# Mutations in a minibinder against aminoglycoside N(6')-acetyltransferase type 1

A lone tryptophan, set in a loop amid a largely acidic surface, marked the site studied on aminoglycoside N(6')-acetyltransferase type 1 from the Rhizobium/Agrobacterium group. All structures and binding changes described here were computed, and none was measured.

Target sequence: MTLKPVSVRPLTSLDGEPWSRLRQALWPDQPADAHLVEIEEMLGGQGAVGYGYGAFDPEGELVAFAEVSIRAYANGCTSTPVPFLEGIFVEERSRRTGVAGQLLAQIESDLRNRGFVELCSDAEMHNTSSHLAHRQWGFVETERVIYFRKPLGT

Starting binder, 70 residues: MARARRYYSFSELEELLEEAAGMSPEEVLRFFQERLGPRYLVRVFRPPQGTWILEVRNLRRRRSYTFELP

Folding the sequences together gives this model.
């Protein structure tokens, strides 16, 4: 496999527009102004809110991003607090070229340097491409959860 | 009840949690469920070791925020 050359680094306030654009592609139901608010919150540096990382091509264009938070708790994890991969997105033209792996490698290095021993994530049960991608990235499936409710009307 | 907002930021959720100061875990659950509406899954639970956790998940965005309760 031929890796696409990218530079991976934390996203900053100068990246706000392209960051928001890629976020909208990943989460299209959230309006643009809400994405900008969340970006501003992440730039405040609180772990519970999250951190953004970007992959940039040699021309300096943002072609992928990932977001990691430090959660107080997550299902399937062994530590609390625990880092959690909140989202990862690679532009279509850069997919299957190793960009996601390069993003995660940098995130994992940074987390190890901070003393964390695991990175957790989740995916919808029907999202089989995400399940495969997570396995390729080295995640191990821990559990599947189905919630039931029964409305008890009047 | 007034129509719930479609999206809440982390800071807005913190403000709601401050409004819930002094409530029991069960009361916090009801408080958030009423205000956030059906677009959100709200859970309040206690892991085997630790304090009560409030988890707020936007079902369409699929982002969870977690908060430790006092």
């Amino acid at each position: 496999m031929t890796l696409k050359p990218v530079s991976v680094r934390p996203l900053t306030s100068l990246d706000g527009e392209p960051w928001s654009r890629l976020r909208q592609a990943l989460w299209p139901d959230q309006p643009a102004d809400a994405h900008l608010v969340e970006i501003e919150e992440m730039l405040g540096g609180q772990g519970a809110v999250g951190y953004g990382y970007g992959a940039f091509d040699p021309e300096g264009e943002l072609v992928a991003f990932a977001e990691v938070s430090i959660r107080a708790y997550a299902n399937g994890c062994t530590s609390t607090p625990v880092p959690f991969l909140e989202g990862i997105f690679v532009e279509e033209r850069s997919r299957r070229t190793g960009v996601a792996g390069q993003l995660l490698a940098q995130i994992e290095s940074d987390l190890r340097n901070r003393g964390f021993v695991e990175l957790c994530s989740d995916a919808e049960m029907h999202n089989t491409s995400s399940h495969l991608a997570h396995r390729q990235w080295g995640f191990v499936e821990t559990e599947r959860v189905i919630y039931f409710r029964k409305p008890l009307g009047t | 009840m007034a129509r719930a907002r479609r999206y809440y930021s982390f800071s807005e959720l913190e403000e709601l949690l401050e409004e819930a100061a002094g409530m029991s875990p069960e009361e916090v659950l009801r408080f958030f469920q009423e205000r956030l509406g059906p677009r959100y899954l709200v859970r309040v639970f206690r892991p085997p070791q630790g304090t009560w956790i409030l988890e707020v998940r936007n079902l369409r965005r699929r982002r969870s925020y977690t908060f430790e309760l006092p």

In the starting model, binder Arg61 lay against that tryptophan, target Trp27, while binder Tyr7 and Arg60 met the same loop further along. Binder Ser9, Phe10 and Ser11, at the start of the first helix, hydrogen-bonded to target Glu41. Binder Phe45, Pro47 and Ile53 gathered around target Tyr73. Each step applied one or more mutations to the best design so far.

## Step 1: Y7D, F10V and R61L

Y7D, F10V and R61L against the starting design gave a large predicted advantage to the start, which was retained. Binder Tyr7 had rested along target Asp29 to Pro31, and Phe10 against target Ala48 and Val49. Binder Arg61 had engaged target Trp27, Gln30 and Glu38. The variant could not be placed reliably, so neither its new contacts nor the responsible mutation could be identified.

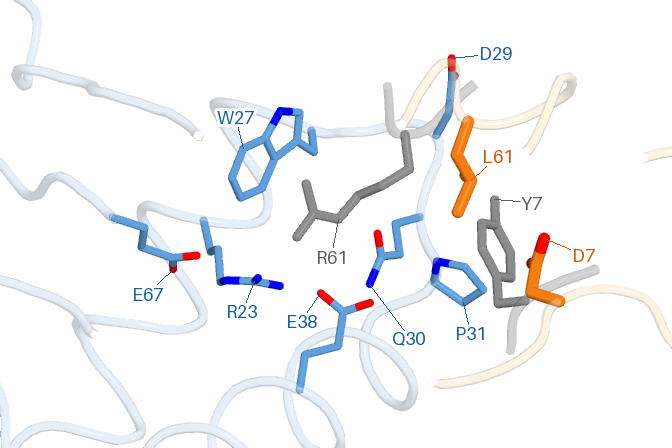
R61L and Y7D, with old side chains in gray, new ones in orange, and target residues including Trp27, Gln30 and Glu38 in blue. Here and below, any dashes link polar atoms that lie close in one sampled model; the text goes by what most predictions agree on, which may be fewer bonds.

## Step 2: S9A, F10I and R60S

S9A, F10I and R60S were expected to weaken the complex greatly and were discarded. Binder Ala9 lacked the hydroxyl that had bonded to target Glu41, and position 10 lost its backbone bond to the same carboxylate. Binder Ser60 still touched target Asp29, but Arg57 lost its salt bridge to target Asp122. Releasing Glu41 plausibly contributed, although no mutation was isolated here.

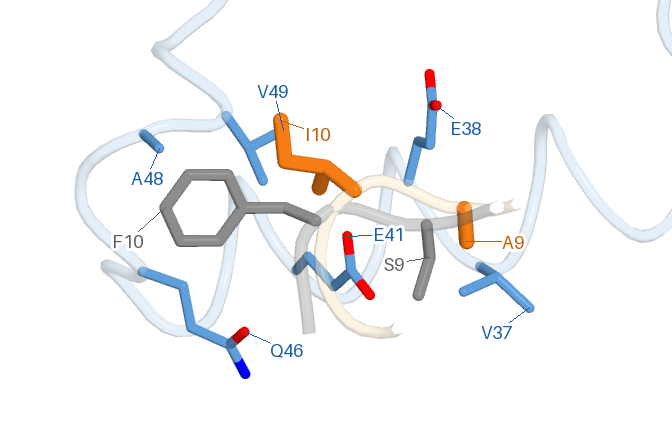
F10I and S9A beside target Glu41, Ala48 and Val49.

## Step 3: S11E, R63K and S64K

The binder bearing S11E, R63K and S64K fell far short of the start in predicted binding and was dropped. Binder Ser11 had bonded to target Glu41. In the binder's third strand, Arg63 had linked target Glu86 with the backbone of Ala48 and Val49, whereas Ser64 only grazed the target. No dependable arrangement emerged for the variant. Glutamate might have repelled target Glu41, and lysine offers fewer hydrogen bonds than arginine, but both explanations remained conjectural.

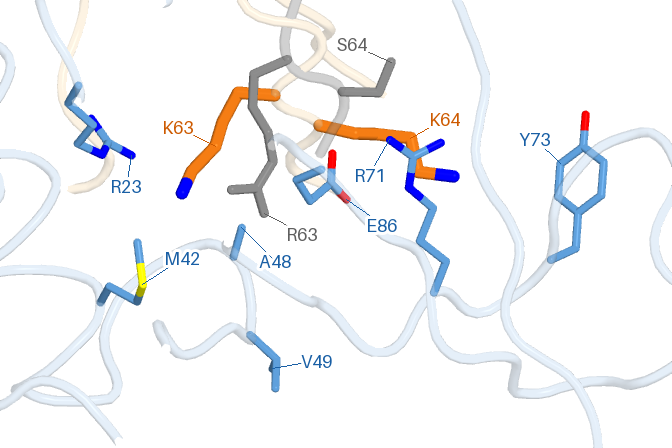
R63K and S64K near target Ala48, Val49, Arg71 and Glu86.

## Step 4: F10I

F10I alone rendered the modelled binder less sticky toward the target, so Phe10 stayed. Isoleucine preserved both the backbone bond to target Glu41 and the packing against target Ala48 and Val49. Binder Arg63 gained a salt bridge to target Glu67 but approached the like-charged target Arg23. These contacts did not clearly explain the loss; a flat ring may have fitted better than a branched side chain.

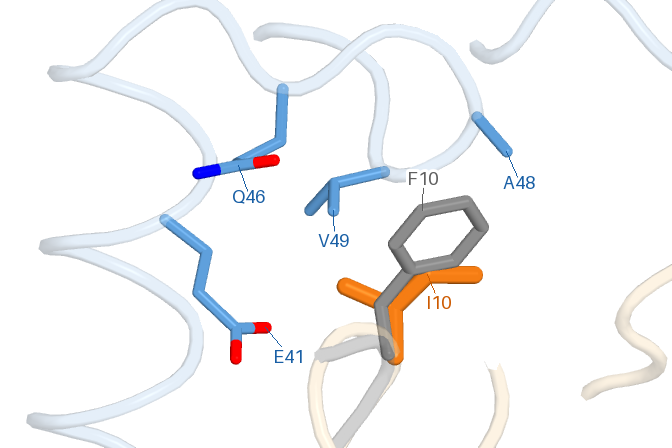
F10I with target Glu41, Gln46, Ala48 and Val49.

## Step 5: Y7F, R61T and R62G

The predicted grip of the Y7F, R61T and R62G variant loosened, and the start remained the best design so far. Without a hydroxyl, binder Phe7 lost the bonds to the backbone of target Asp29 and Gln30. Binder Thr61 lay against those two residues but gave up the arginine's contacts with target Trp27 and Glu38. Binder Gly62 could not maintain the salt bridge to target Glu124. The binder also shifted, further obscuring which mutation mattered.

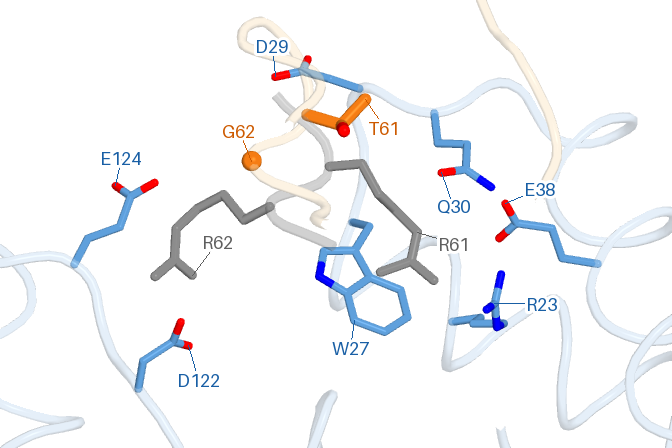
R61T and R62G near target Trp27, Gln30, Glu38 and Glu124.

## Step 6: S11R

S11R did not appreciably alter the binder's computed affinity and was not adopted at this step. The serine's side-chain hydrogen bond to target Glu41 disappeared, while the backbone bond persisted. Exposed amides at the start of a helix suit a carboxylate, so the backbone probably supplied the more useful interaction.

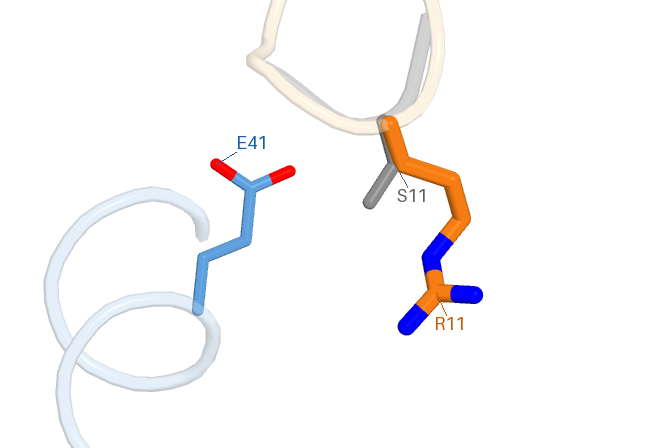
S11R beside target Glu41.

## Step 7: Y7F, S11R and R61T

Y7F, S11R and R61T against the start gave the predicted advantage to the variant, which became the best design so far. Binder Phe7 and Thr61 again exchanged polar bonds for packing around target Gln30, and Arg11 leaned on target Glu41 while keeping its backbone bond. Binder Arg63 moved from target Glu86 toward Trp27 and Gln30.

This variant differed from that of step 5 only in having Arg11 and retaining Arg62. Since S11R alone was neutral, the comparison suggested that Arg62 was valuable. It did not separate Y7F from R61T.

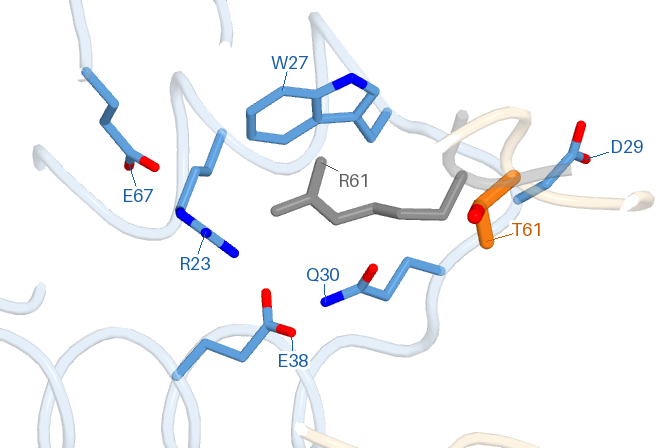
R61T among target Trp27, Asp29, Gln30 and Glu38.

## Step 8: P47Y, R57N and R60N

P47Y, R57N and R60N were expected to weaken the complex severely and were rejected. Binder Pro47 had rested on target Tyr73, whereas the bulkier tyrosine met target Thr80 as the binder shifted. In the binder's second strand, Asn57 lost the arginine's salt bridge, by then made with target Glu124. Binder Asn60 only brushed the target loop where arginine had touched Asp29. Lost packing and lost charge pairing could both have contributed.

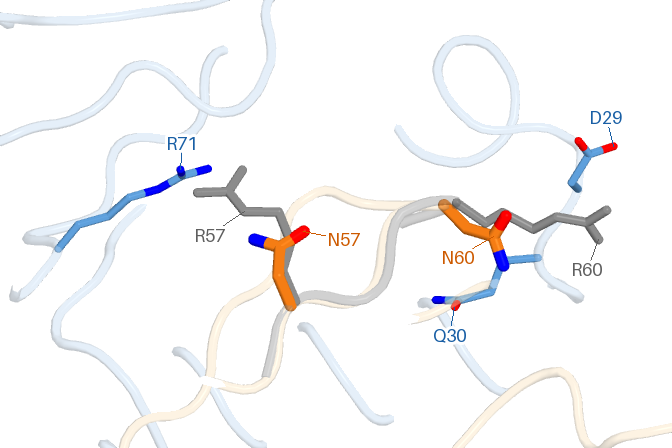
R60N and R57N near target Asp29, Gln30 and Arg71, with the old binder overlaid on the new pose.

## Step 9: Q33E

The binder bearing Q33E performed about like the best design so far in the prediction, and Gln33 was kept. Neither side chain at this position in the binder's second helix made lasting contact with the target, which probably explained why the added negative charge mattered little.

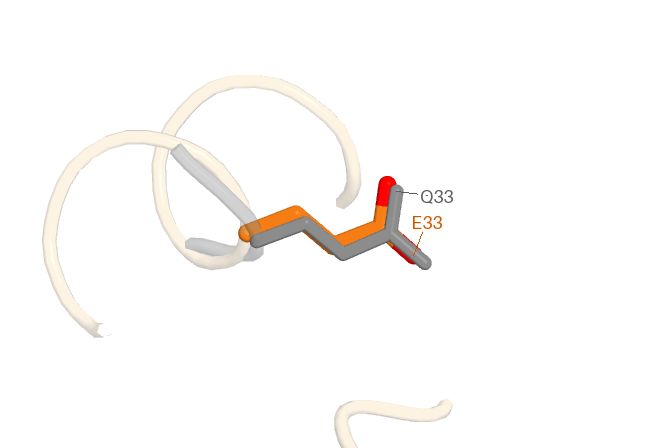
Q33E, with no target residue close enough to be drawn.

## Step 10: R60A

R60A rendered the modelled binder stickier toward the target and was carried forward. The arginine in this binder loop had touched target Asp29, while alanine fitted against both Asp29 and Gln30. The binder repositioned, bringing its Phe7 onto target Val37 and its Asn58 into a hydrogen bond with target Gln30, although binder Ile53 left target Tyr73.

A methyl group may have let the two loops settle together more comfortably. Serine and asparagine had appeared here only alongside other mutations, so their own effects were unknown.

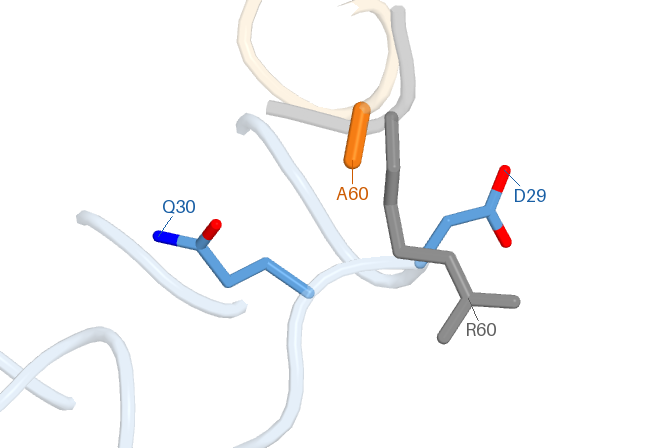
R60A beside target Asp29 and Gln30, with the old binder overlaid on the new pose.

## Step 11: M1Q

The computed grip of the M1Q variant loosened, so Met1 remained. Neither residue at the binder's amino terminus held a steady contact with the target. Elsewhere, binder Phe10 lost target Ala48, and binder Tyr65 gained a hydrogen bond to target Glu38. The contacts offered no direct explanation for the decline.

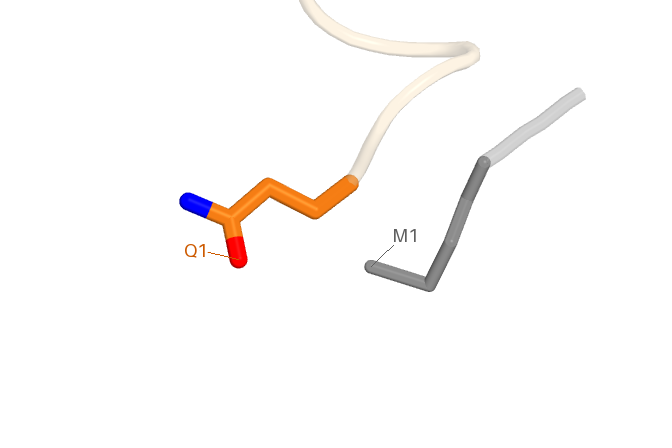
M1Q, with the old binder overlaid on the new pose and no target residue near enough to show.

## Step 12: R3E, Q49K and R62G

R3E, Q49K and R62G decreased the binder's predicted affinity and were set aside. Binder loop positions 3 and 49 had no persistent target contact before or after, whereas glycine at 62 removed the salt bridge to target Glu124. As in step 5, that loss was a likely cause, although glycine's flexibility or the other charge changes could have played a part.

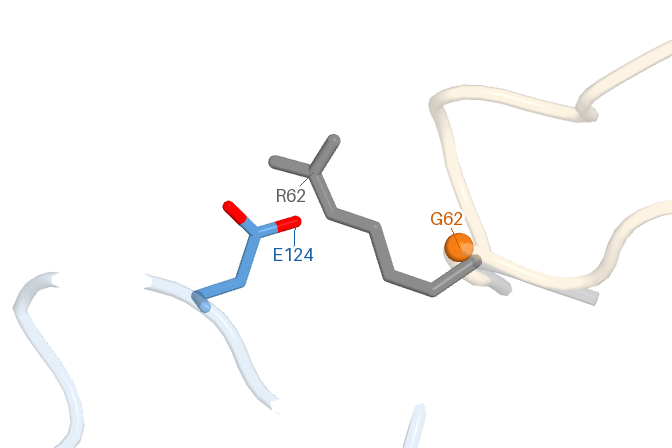
R62G beside target Glu124.

## Step 13: T51Q

T51Q against the best design so far was roughly a tie in predicted binding, and Thr51 was retained. This binder loop position formed no stable contact with the target in either form, consistent with tolerance for exchanging one neutral polar side chain for another.

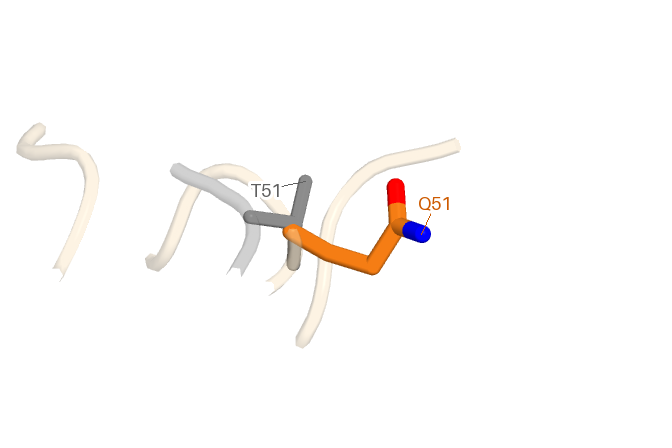
T51Q, with no target residue within drawing range.

## Step 14: F7S, V42I and R62G

F7S, V42I and R62G were expected to weaken the complex sharply and were not kept. Binder Phe7 had by now settled against Ala34, Val37 and Glu38 on a target helix; serine instead hydrogen-bonded to target Asp29 and Gln30. Binder position 42 stayed out of the interface, and Gly62 again forfeited the bridge to target Glu124. The loss exceeded that in step 12, suggesting that the new polar bonds were a poor substitute for the ring's packing.

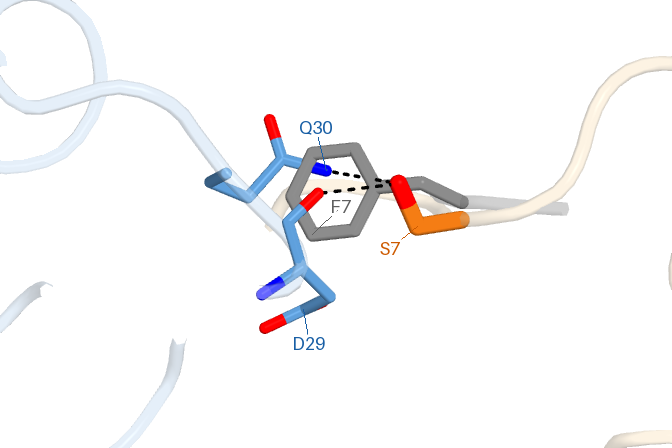
F7S near target Asp29 and Gln30, with the old binder overlaid on the new pose.

## Step 15: P47D, T61E and R62Q

The binder bearing P47D, T61E and R62Q was predicted to underperform the best design so far by a wide margin and was discarded. Binder Pro47 had contacted target Tyr73, Thr61 had nestled against target Trp27 and Gln30, and Arg62 had paired with target Glu124. The variant's placement was too uncertain to assign contacts. All three mutations made the binder more negative, which probably suited this acidic site poorly.

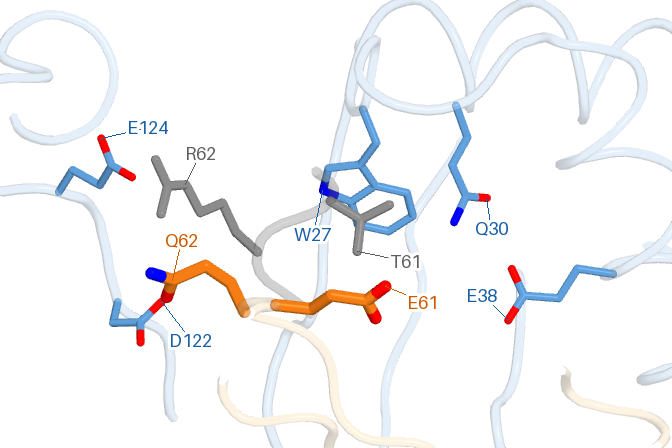
R62Q and T61E near target Trp27, Gln30, Asp122 and Glu124.

## Step 16: Y65V

Y65V left the modelled binder about as sticky as before, and Tyr65 was kept. The smaller valine in the binder's third strand lost the contact with target Val49. Meanwhile, binder Ile53 regained target Tyr73, and binder Phe10 traded target Ala48 for packing against Glu38 and Glu41. Either the tyrosine contributed little or these adjustments compensated.

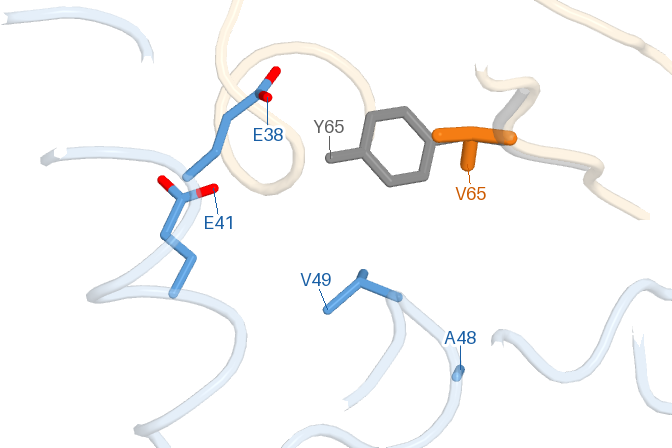
Y65V near target Glu38, Glu41, Ala48 and Val49.

## The design with Y7F, S11R, R60A and R61T

The best design overall came from step 10. Its predicted binding was far better than that of the start, and its interface was modelled with confidence.

Final sequence: MARARRFYSFRELEELLEEAAGMSPEEVLRFFQERLGPRYLVRVFRPPQGTWILEVRNLATRRSYTFELP

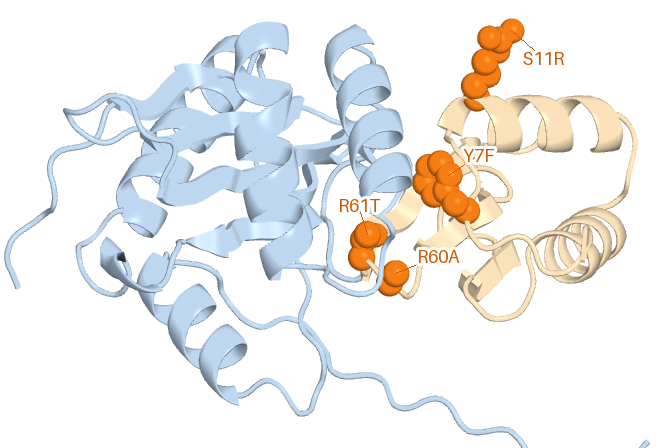
The final complex, with the target in pale blue, the binder in pale orange, and the Y7F, S11R, R60A and R61T side chains as orange spheres.

## What the predictions favored

Against the target loop from Trp27 to Gln30, the predictions favored compact, uncharged binder residues: alanine at 60 and threonine at 61, although only alanine was tested alone. They also favored phenylalanine at binder position 7, against the target helix around Val37, and at 10, against target Ala48 and Val49. Binder Ser9 and the backbone of positions 10 and 11 held target Glu41, with either serine or arginine tolerated at 11.

The preferred design kept arginine where it had an acidic partner: binder Arg57 with target Asp122, Arg62 with target Glu124, and Arg63 with target Glu67. Support was strongest for Arg62. Binder Phe45 and Pro47 supplied nonpolar packing against target Tyr73, while binder positions 33, 51 and 65 tolerated the substitutions tried.

The predictions argued against isoleucine at binder position 10 and, for unclear reasons, glutamine at 1. On the less direct evidence of combined mutations, they also argued against removing the ring at 7, giving up the paired arginines, and introducing acidic side chains on the face that met this already acidic site.